# Nanobody substitutions against a DUF1699 family protein

The target was a DUF1699 family protein from Methanosarcinaceae.

Target sequence: MKIRVVSSRDEIPKIDPNENVIHFAFRPSNKDIFSLVKRCPNVEVIQIPSSYRSTLSKSIEMFLDMQNIKLIEGDVWGHR

Starting nanobody, numbered sequentially along the chain: EVQLVESGGGLVQAGGSLRLSCVASGITLSRNLLAWYRQPPGNERDWVATITILGTDYADSVKGRFTVSRDNAKNTLYLQMNSLEPEDTATYYCWDNKNKIWGQGTLVTVSS

Predicted structure:
């Protein structure tokens, strides 16, 4: 599984729009999640560290679920 | 049974306009994350525009010239293309991310 690691919100406008699996390596706001989804309309999976999960609003979780975009928890340490 | 069908492509002179349509059958487009892509001859498919219930976004090369919209009553996604340039020549595809389906494509040719 190829994962695109996003290290800051400034990277979002520069991401290849064809990416399918995104990992946030910073604490994303609701706006950051929305910007990512608009930029990458083929996204299937969004992964965030578990420590960031509680900061996402229910409305963003519902939006992702409605689009069949999986929101999962995980870390990419060891990923190069 | 389930499909997206693009139409409205054709030959147009530079500076002209076209409106593309993508009509869905077997599914409902309302509230879906929808996008337009294009594939120039001999090249890879490139992202053009996205529409969601939370807003729109565009590739830098088309900002200010193209507008994506949808009409839920007609179950149709649109792309209004203005100030067309030869570099806009491509087959245009619609994409529904919720249902993971592509349309068949409509060819746009922009002559100088």
């Amino acid at each position: 599984m190829k994962i695109r690691v996003v290290s800051s919100r400034d990277e979002i406008p520069k991401i290849d729009p064809n990416e399918n699996v995104i990992h946030f390596a910073f604490r994303p706001s609701n706006k950051d999640i929305f910007s990512l989804v608009k930029r990458c309309p083929n996204v299937e999976v969004i992964q965030i560290p578990s420590s960031y999960r509680s900061t996402l609003s229910k409305s963003i979780e519902m939006f992702l679920d409605m689009q069949n975009i999986k929101l999962i928890e995980g870390d990419v340490w060891g990923h190069r | 049974e389930v499909q997206l069908v693009e139409s409205g492509g054709g030959l147009v002179q530079a500076g002209g306009s076209l409106r593309l349509s993508c009509v869905a059958s077997g599914i409902t487009l309302s509230r879906n994350l929808l996008a337009w892509y294009r594939q120039p001859p001999g090249n890879e498919r490139d992202w053009v525009a996205t529409i969601t219930i939370l807003g729109t976004d565009y590739a830098d090369s088309v900002k200010g010239r193209f507008t994506v919209s949808r009409d839920n009553a007609k179950n149709t996604l649109y792309l209004q293309m203005n100030s067309l340039e030869p570099e806009d020549t491509a087959t245009y595809y619609c994409w529904d991310n919720k249902n993971k389906i592509w349309g068949q494509g409509t060819l746009v040719t922009v002559s100088s």

All structures and effects described here came from computation, and none was measured experimentally.

## CDR1 and CDR3 around the target's P41

The first variant, L33I in CDR1, ranked far better than the starting design. The start could not be placed reliably on the target, whereas I33 settled against the target's V37, P41, F63 and Q67, with its backbone hydrogen-bonded to Q67. The two side chains are isomers, so shape probably mattered: isoleucine branches closer to the backbone and may fit this largely nonpolar patch better. This variant became the running best.

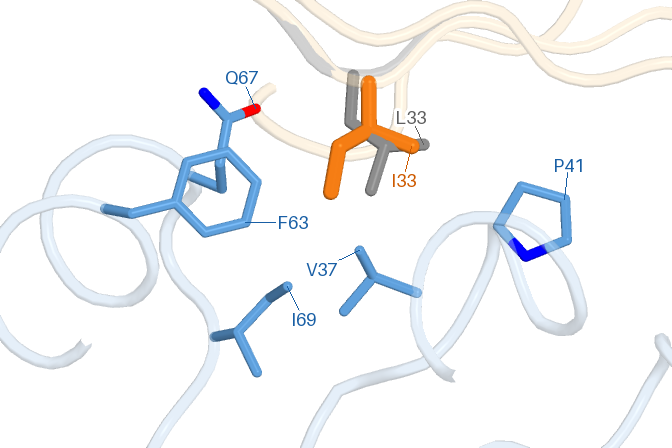
L33I is shown with the old side chain in gray, the new one in orange and the target's V37, P41, F63, Q67 and I69 in blue. Here and below, any dashes link polar atoms that lie close in one sampled model; some don't hold up in repeat predictions, and the text doesn't count them.

N97H, in CDR3, was predicted to bind much more weakly and was dropped. Histidine kept asparagine's contacts with the target's P41 and N42 and its hydrogen bond to the V43 backbone, and added packing against V43 and I69. Elsewhere, the binder's W95 gained a hydrogen bond to target N42, but binder Y37 and R45 lost theirs to target P17 and N18. The larger ring may have shifted the nanobody at the framework's expense.

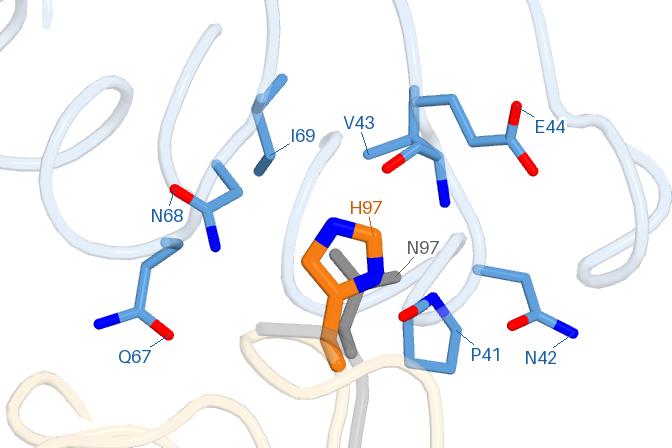
N97H is shown with target residues P41, N42, V43, E44, Q67, N68 and I69.

## CDR2 and the target helix from F34 to K38

The CDR2 substitution L54F was expected to enhance affinity greatly. Leucine had rested on the target's F34 alone, while phenylalanine reached F63 too, although the binder's Y37 lost its hydrogen bond to the target's P17 backbone. An aromatic ring is a natural partner for these phenylalanines, but that need not have been the cause of the gain. L54F joined L33I in the running best.

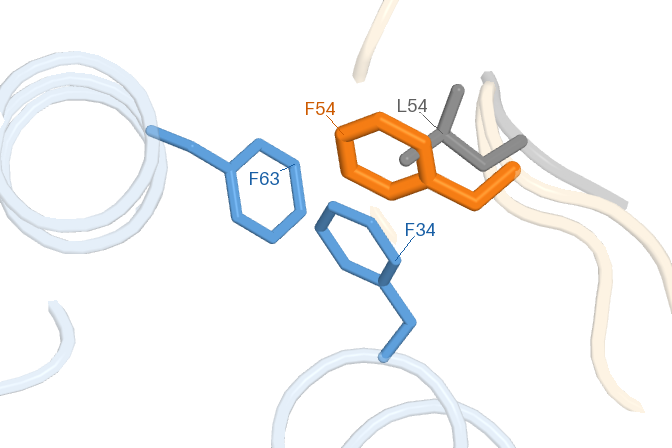
L54F is shown with the target's F34 and F63.

With T50H, also in CDR2, the design ranked far worse. Threonine had lain against the target's K38 and P41 and hydrogen-bonded to the K38 backbone; with histidine, the model no longer gave a dependable complex. The ring presumably could not reproduce the close fit of a small hydroxyl-bearing side chain, and T50 stayed.

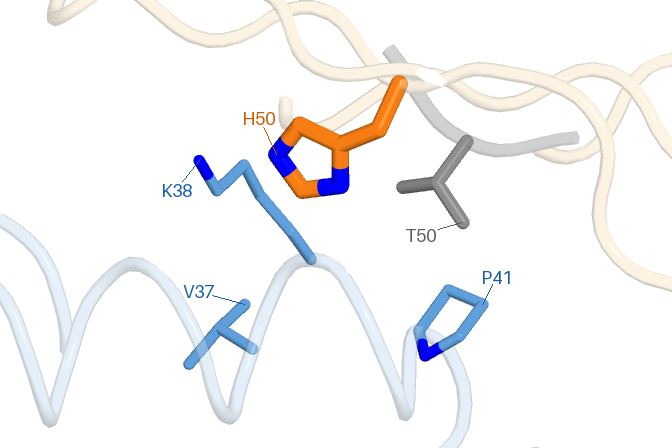
T50H is shown beside the target's V37, K38 and P41.

F54W left predicted affinity essentially unchanged. Tryptophan still met the target's F34 but gave up the contact with F63. The larger ring was tolerated without offering any advantage, so the running best kept F54.

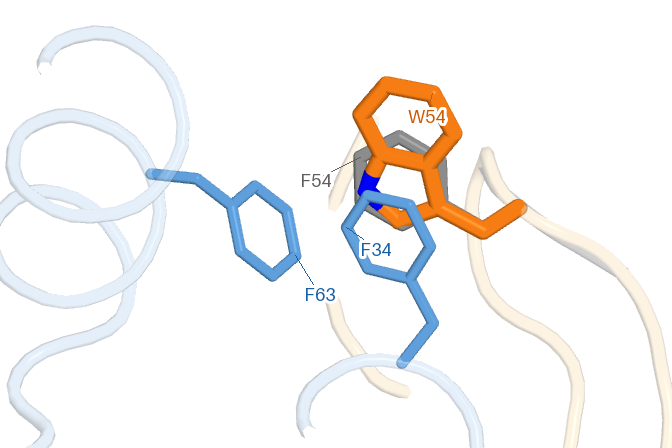
F54W is shown with the target's F34 and F63.

## CDR1 and CDR3 near the target's P41 and Q67

R31K, in CDR1, ranked about level with the running best and was not adopted. Both residues hydrogen-bonded to the target's Q67 through their own backbone, which probably explains why exchanging one long basic side chain for another mattered so little.

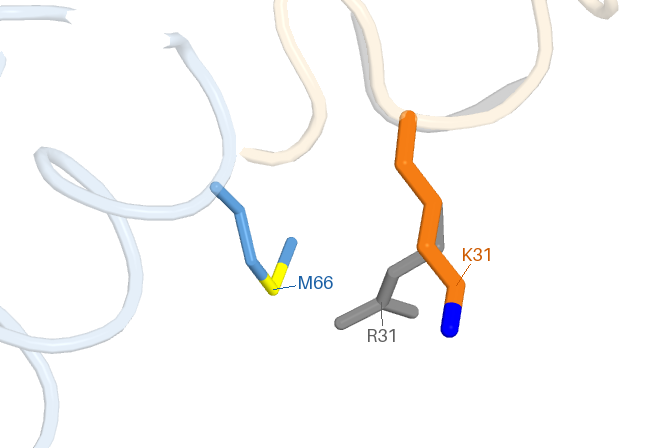
R31K is shown near the target's M66.

A35L, at the end of CDR1, was expected to reduce affinity sharply. Alanine's methyl group had sat directly against the target's P41, and the leucine variant could not be docked with any certainty. There was probably no room for a longer side chain against the rigid proline ring, however hydrophobic. Alanine was retained.

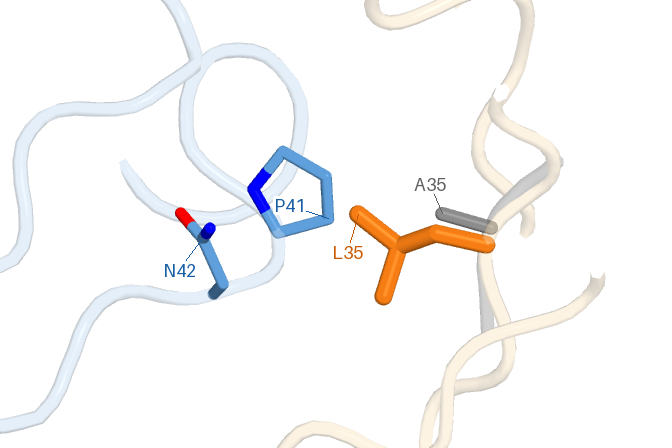
A35L is shown with the target's P41 and N42, with the variant superimposed on the earlier design's pose.

The CDR3 variant K98R was predicted to bind about as tightly as the running best. Arginine preserved lysine's packing against the target's M66 and Q67 and its main-chain hydrogen bond to N68, and added a bond to the M66 backbone. An exposed hydrogen bond often does little more than replace one to water, which may have been the case here. K98 remained.

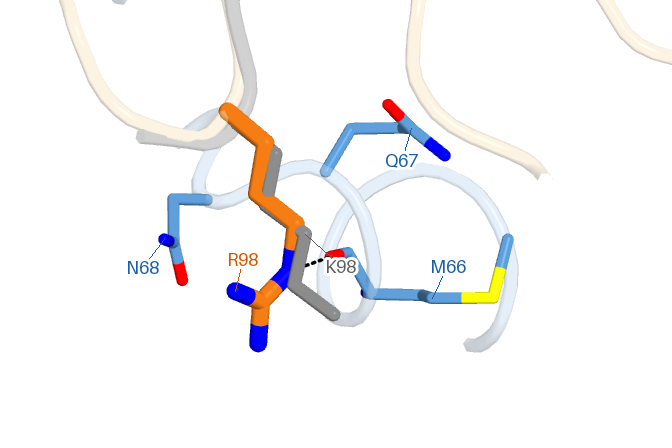
K98R is shown with the target's M66, Q67 and N68.

## The target's K38 and the loop that follows

Shrinking a CDR3 residue with W95T made no appreciable difference to the ranking. Tryptophan had hydrogen-bonded to the target's P41 backbone and leaned on N42, which threonine only grazed. Other binder residues appeared to compensate: N97 bonded to the P41 backbone, and Y37 to the target's N42 and P17 backbone. The substitution was not carried forward.

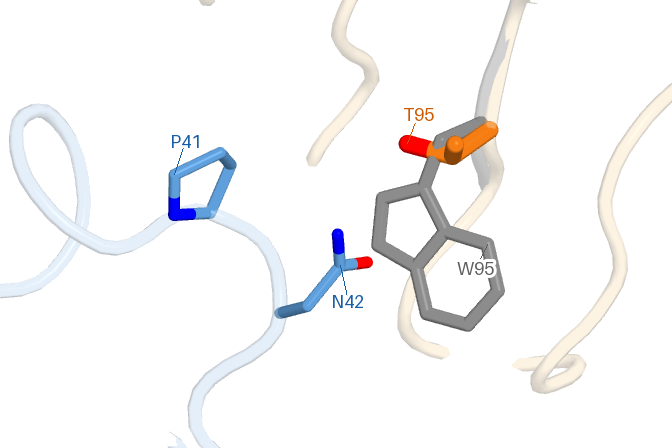
W95T is shown with the target's P41 and N42.

G55Y, in CDR2, ranked far worse and was discarded. Glycine had only brushed the target's K38, yet tyrosine left the binding mode unresolved. A large ring may have crowded the target helix, or the binder's loop may depend on backbone angles that only glycine adopts easily.

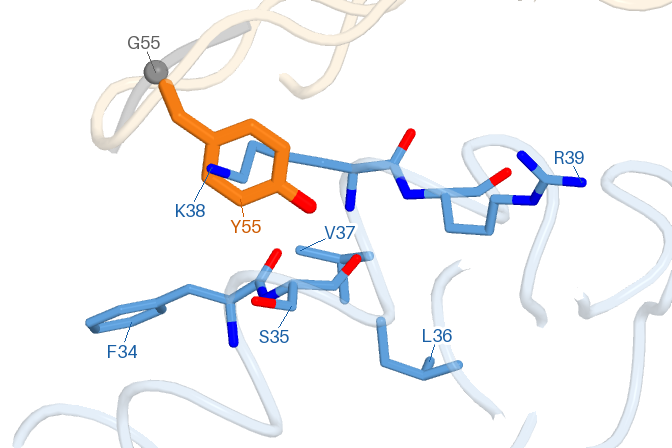
G55Y is shown along target residues F34 to R39, with the variant overlaid on the earlier design's pose.

Back in CDR3, W95Y was predicted to bind more weakly. Tyrosine still lay against the target's N42, and the binder's K100 gained contact with target E44, but the hydrogen bond to the P41 backbone disappeared. Unlike in the threonine variant, binder N97 did not take over that bond, which may account for the difference. W95 was kept.

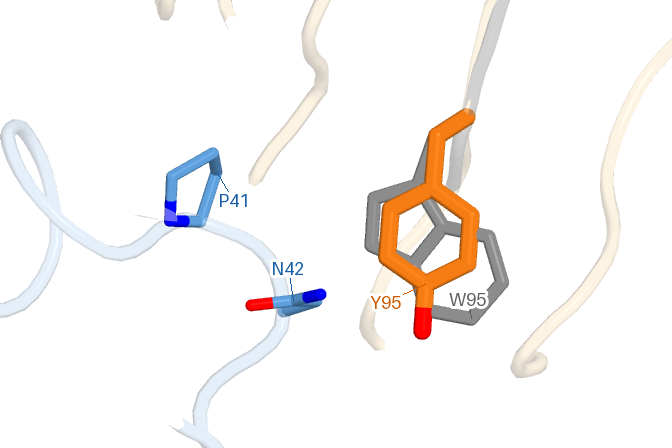
W95Y is shown with the target's P41 and N42.

K100R, further along CDR3, was expected to enhance affinity. Lysine had made only glancing contact with the target's V43, E44, Q67 and N68. Arginine lay against E44, formed a salt bridge with it and hydrogen-bonded to the N42 backbone. Since the charge was unchanged, the benefit likely came from the guanidinium group's reach and its ability to engage several acceptors at once. The running best now carried L33I/L54F/K100R.

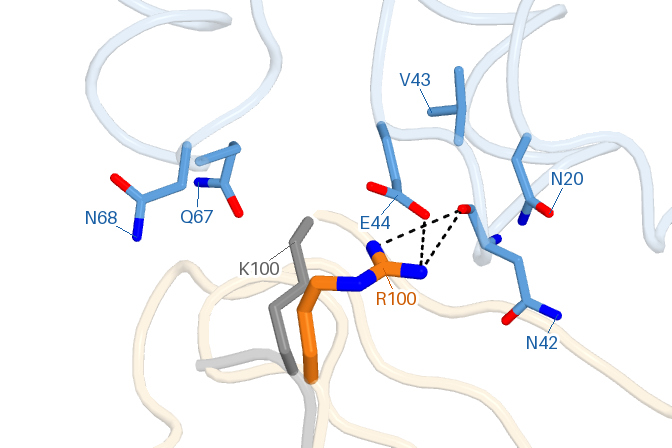
K100R is shown among the target's N20, N42, V43, E44, Q67 and N68.

On this background, W95R ranked about the same and was set aside. Tryptophan had been hydrogen-bonding to both the target's P41 backbone and N42, as well as resting on N42; arginine kept only the N42 bond. The binder's R100 traded its bond to the N42 backbone for one to the target's N68 backbone, and also lay against N68. As with threonine, binder N97 picked up the P41 backbone, suggesting that satisfying this group mattered more than which residue did so.

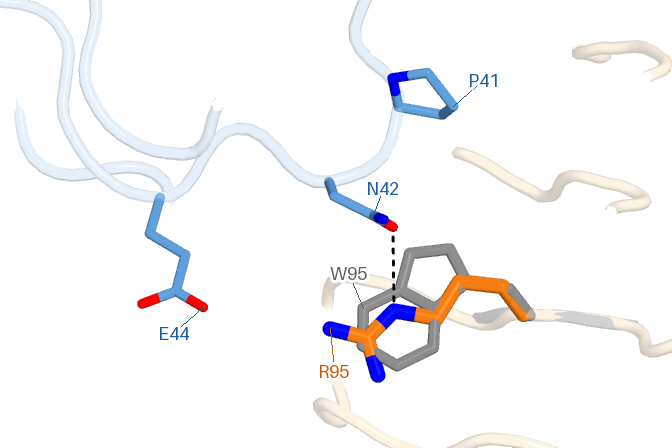
W95R is shown with the target's P41, N42 and E44.

## CDR1 and CDR2 along the target's helices

The CDR1 variant N32Y was predicted to bind far more weakly. Asparagine had scarcely reached the target's Q67, whereas tyrosine pressed against M66 and Q67, and binder S30 gained a hydrogen bond to Q67. However, binder R31 lost its backbone bond to Q67, I53 its contact with target F63, and K98 a bond to the M66 backbone. The new contacts seemed to come at the cost of the surrounding fit, and the variant was rejected.

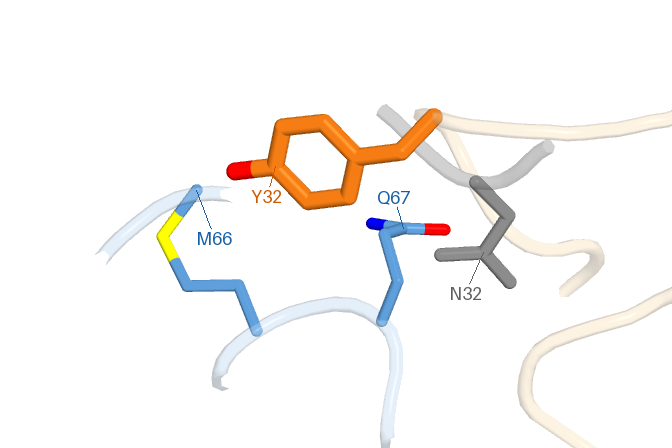
N32Y is shown with the target's M66 and Q67.

T50V was expected to reduce affinity severely, so CDR2 kept its threonine. Valine is nearly the same shape but has a methyl in place of the hydroxyl, and it gave no reliable bound arrangement. Together with T50H, this suggested that threonine's fit against the target's K38 and P41 required both small size and the hydrogen bond to the K38 backbone.

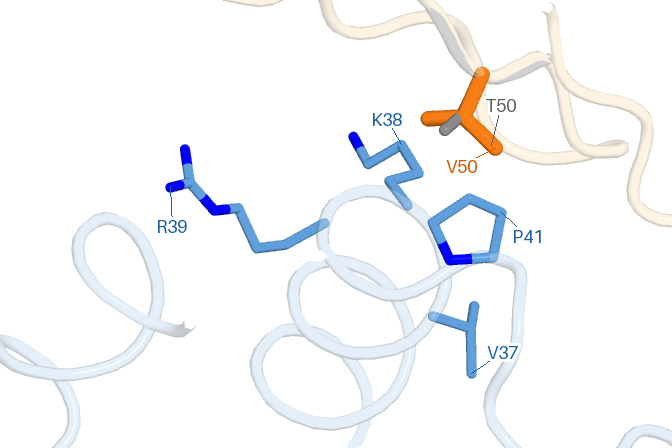
T50V is shown with the target's V37, K38, R39 and P41, with the variant placed on the earlier design's pose.

For T56I, in CDR2, predicted binding was about unchanged. Either residue merely skimmed the target's K38, so the extra hydrophobic surface apparently found little to cover. The running best stayed as it was.

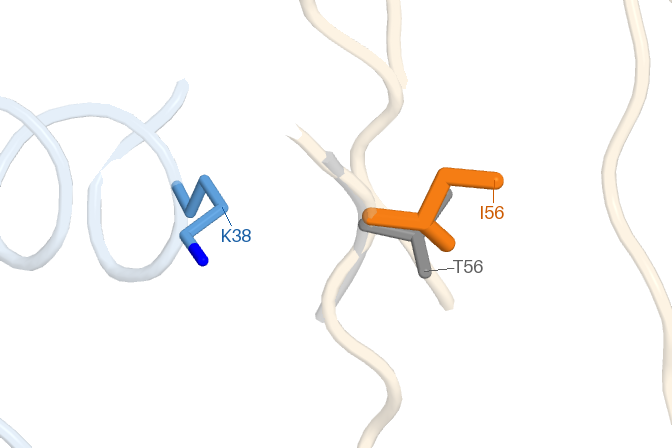
T56I is shown beside the target's K38.

F54S also ranked about even with the running best and was not taken up. Serine maintained contact with the target's F34 and lost F63. Thus neither an aromatic ring nor the F63 contact seemed necessary at this position, and the contacts do not explain why phenylalanine had so outperformed leucine.

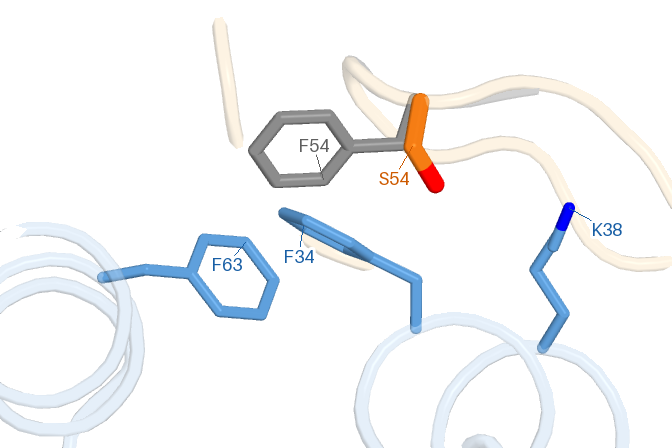
F54S is shown with the target's F34, K38 and F63.

N32L, in CDR1, ranked worse, and asparagine was retained. Leucine stayed just as marginal to the target's Q67, and the only new contact was between binder K98 and target N68, so the contacts offer no clear cause. With tyrosine also unfavorable, asparagine may help shape the loop or suit its polar surroundings.

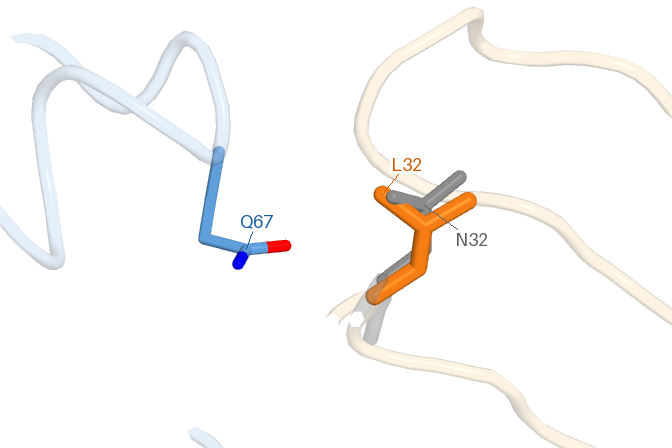
N32L is shown near the target's Q67.

## The whole interface

The best design overall was L33I/L54F/K100R, which ranked far better than the start and had a confidently predicted interface.

Final sequence: EVQLVESGGGLVQAGGSLRLSCVASGITLSRNILAWYRQPPGNERDWVATITIFGTDYADSVKGRFTVSRDNAKNTLYLQMNSLEPEDTATYYCWDNKNRIWGQGTLVTVSS

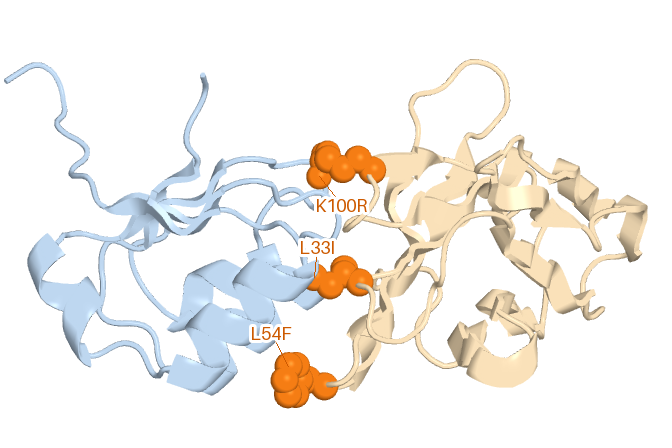
The final complex is shown with the target in pale blue, the binder in pale orange and the side chains that differ from the start as orange spheres.

The predictions favored a close fit around the target's P41. On the binder, that meant isoleucine at 33 against the patch formed by target V37, P41, F63 and Q67, a small alanine at 35, and threonine at 50 bonding to the target's K38 backbone. The binder's framework residues Y37 and W47 also bordered P41, though neither was varied. Phenylalanine was preferred to leucine at binder position 54, beside target F34 and F63, but tryptophan and serine served about equally well.

Along the target's P41 to E44 loop, the models favored polar partners: a compact asparagine at binder position 97, a hydrogen bond to the P41 backbone from binder residue 95 or 97, and arginine at 100 to pair with E44. Near the target's M66 to N68, either lysine or arginine suited binder positions 31 and 98, both of which bonded through their backbone.

The predictions argued against added bulk at binder positions 35, 50, 55 and 97, loss of the hydroxyl at 50, tyrosine at 95, and tyrosine or leucine at 32. Even residues with little direct contact, such as the binder's N32 and G55, were best left in place.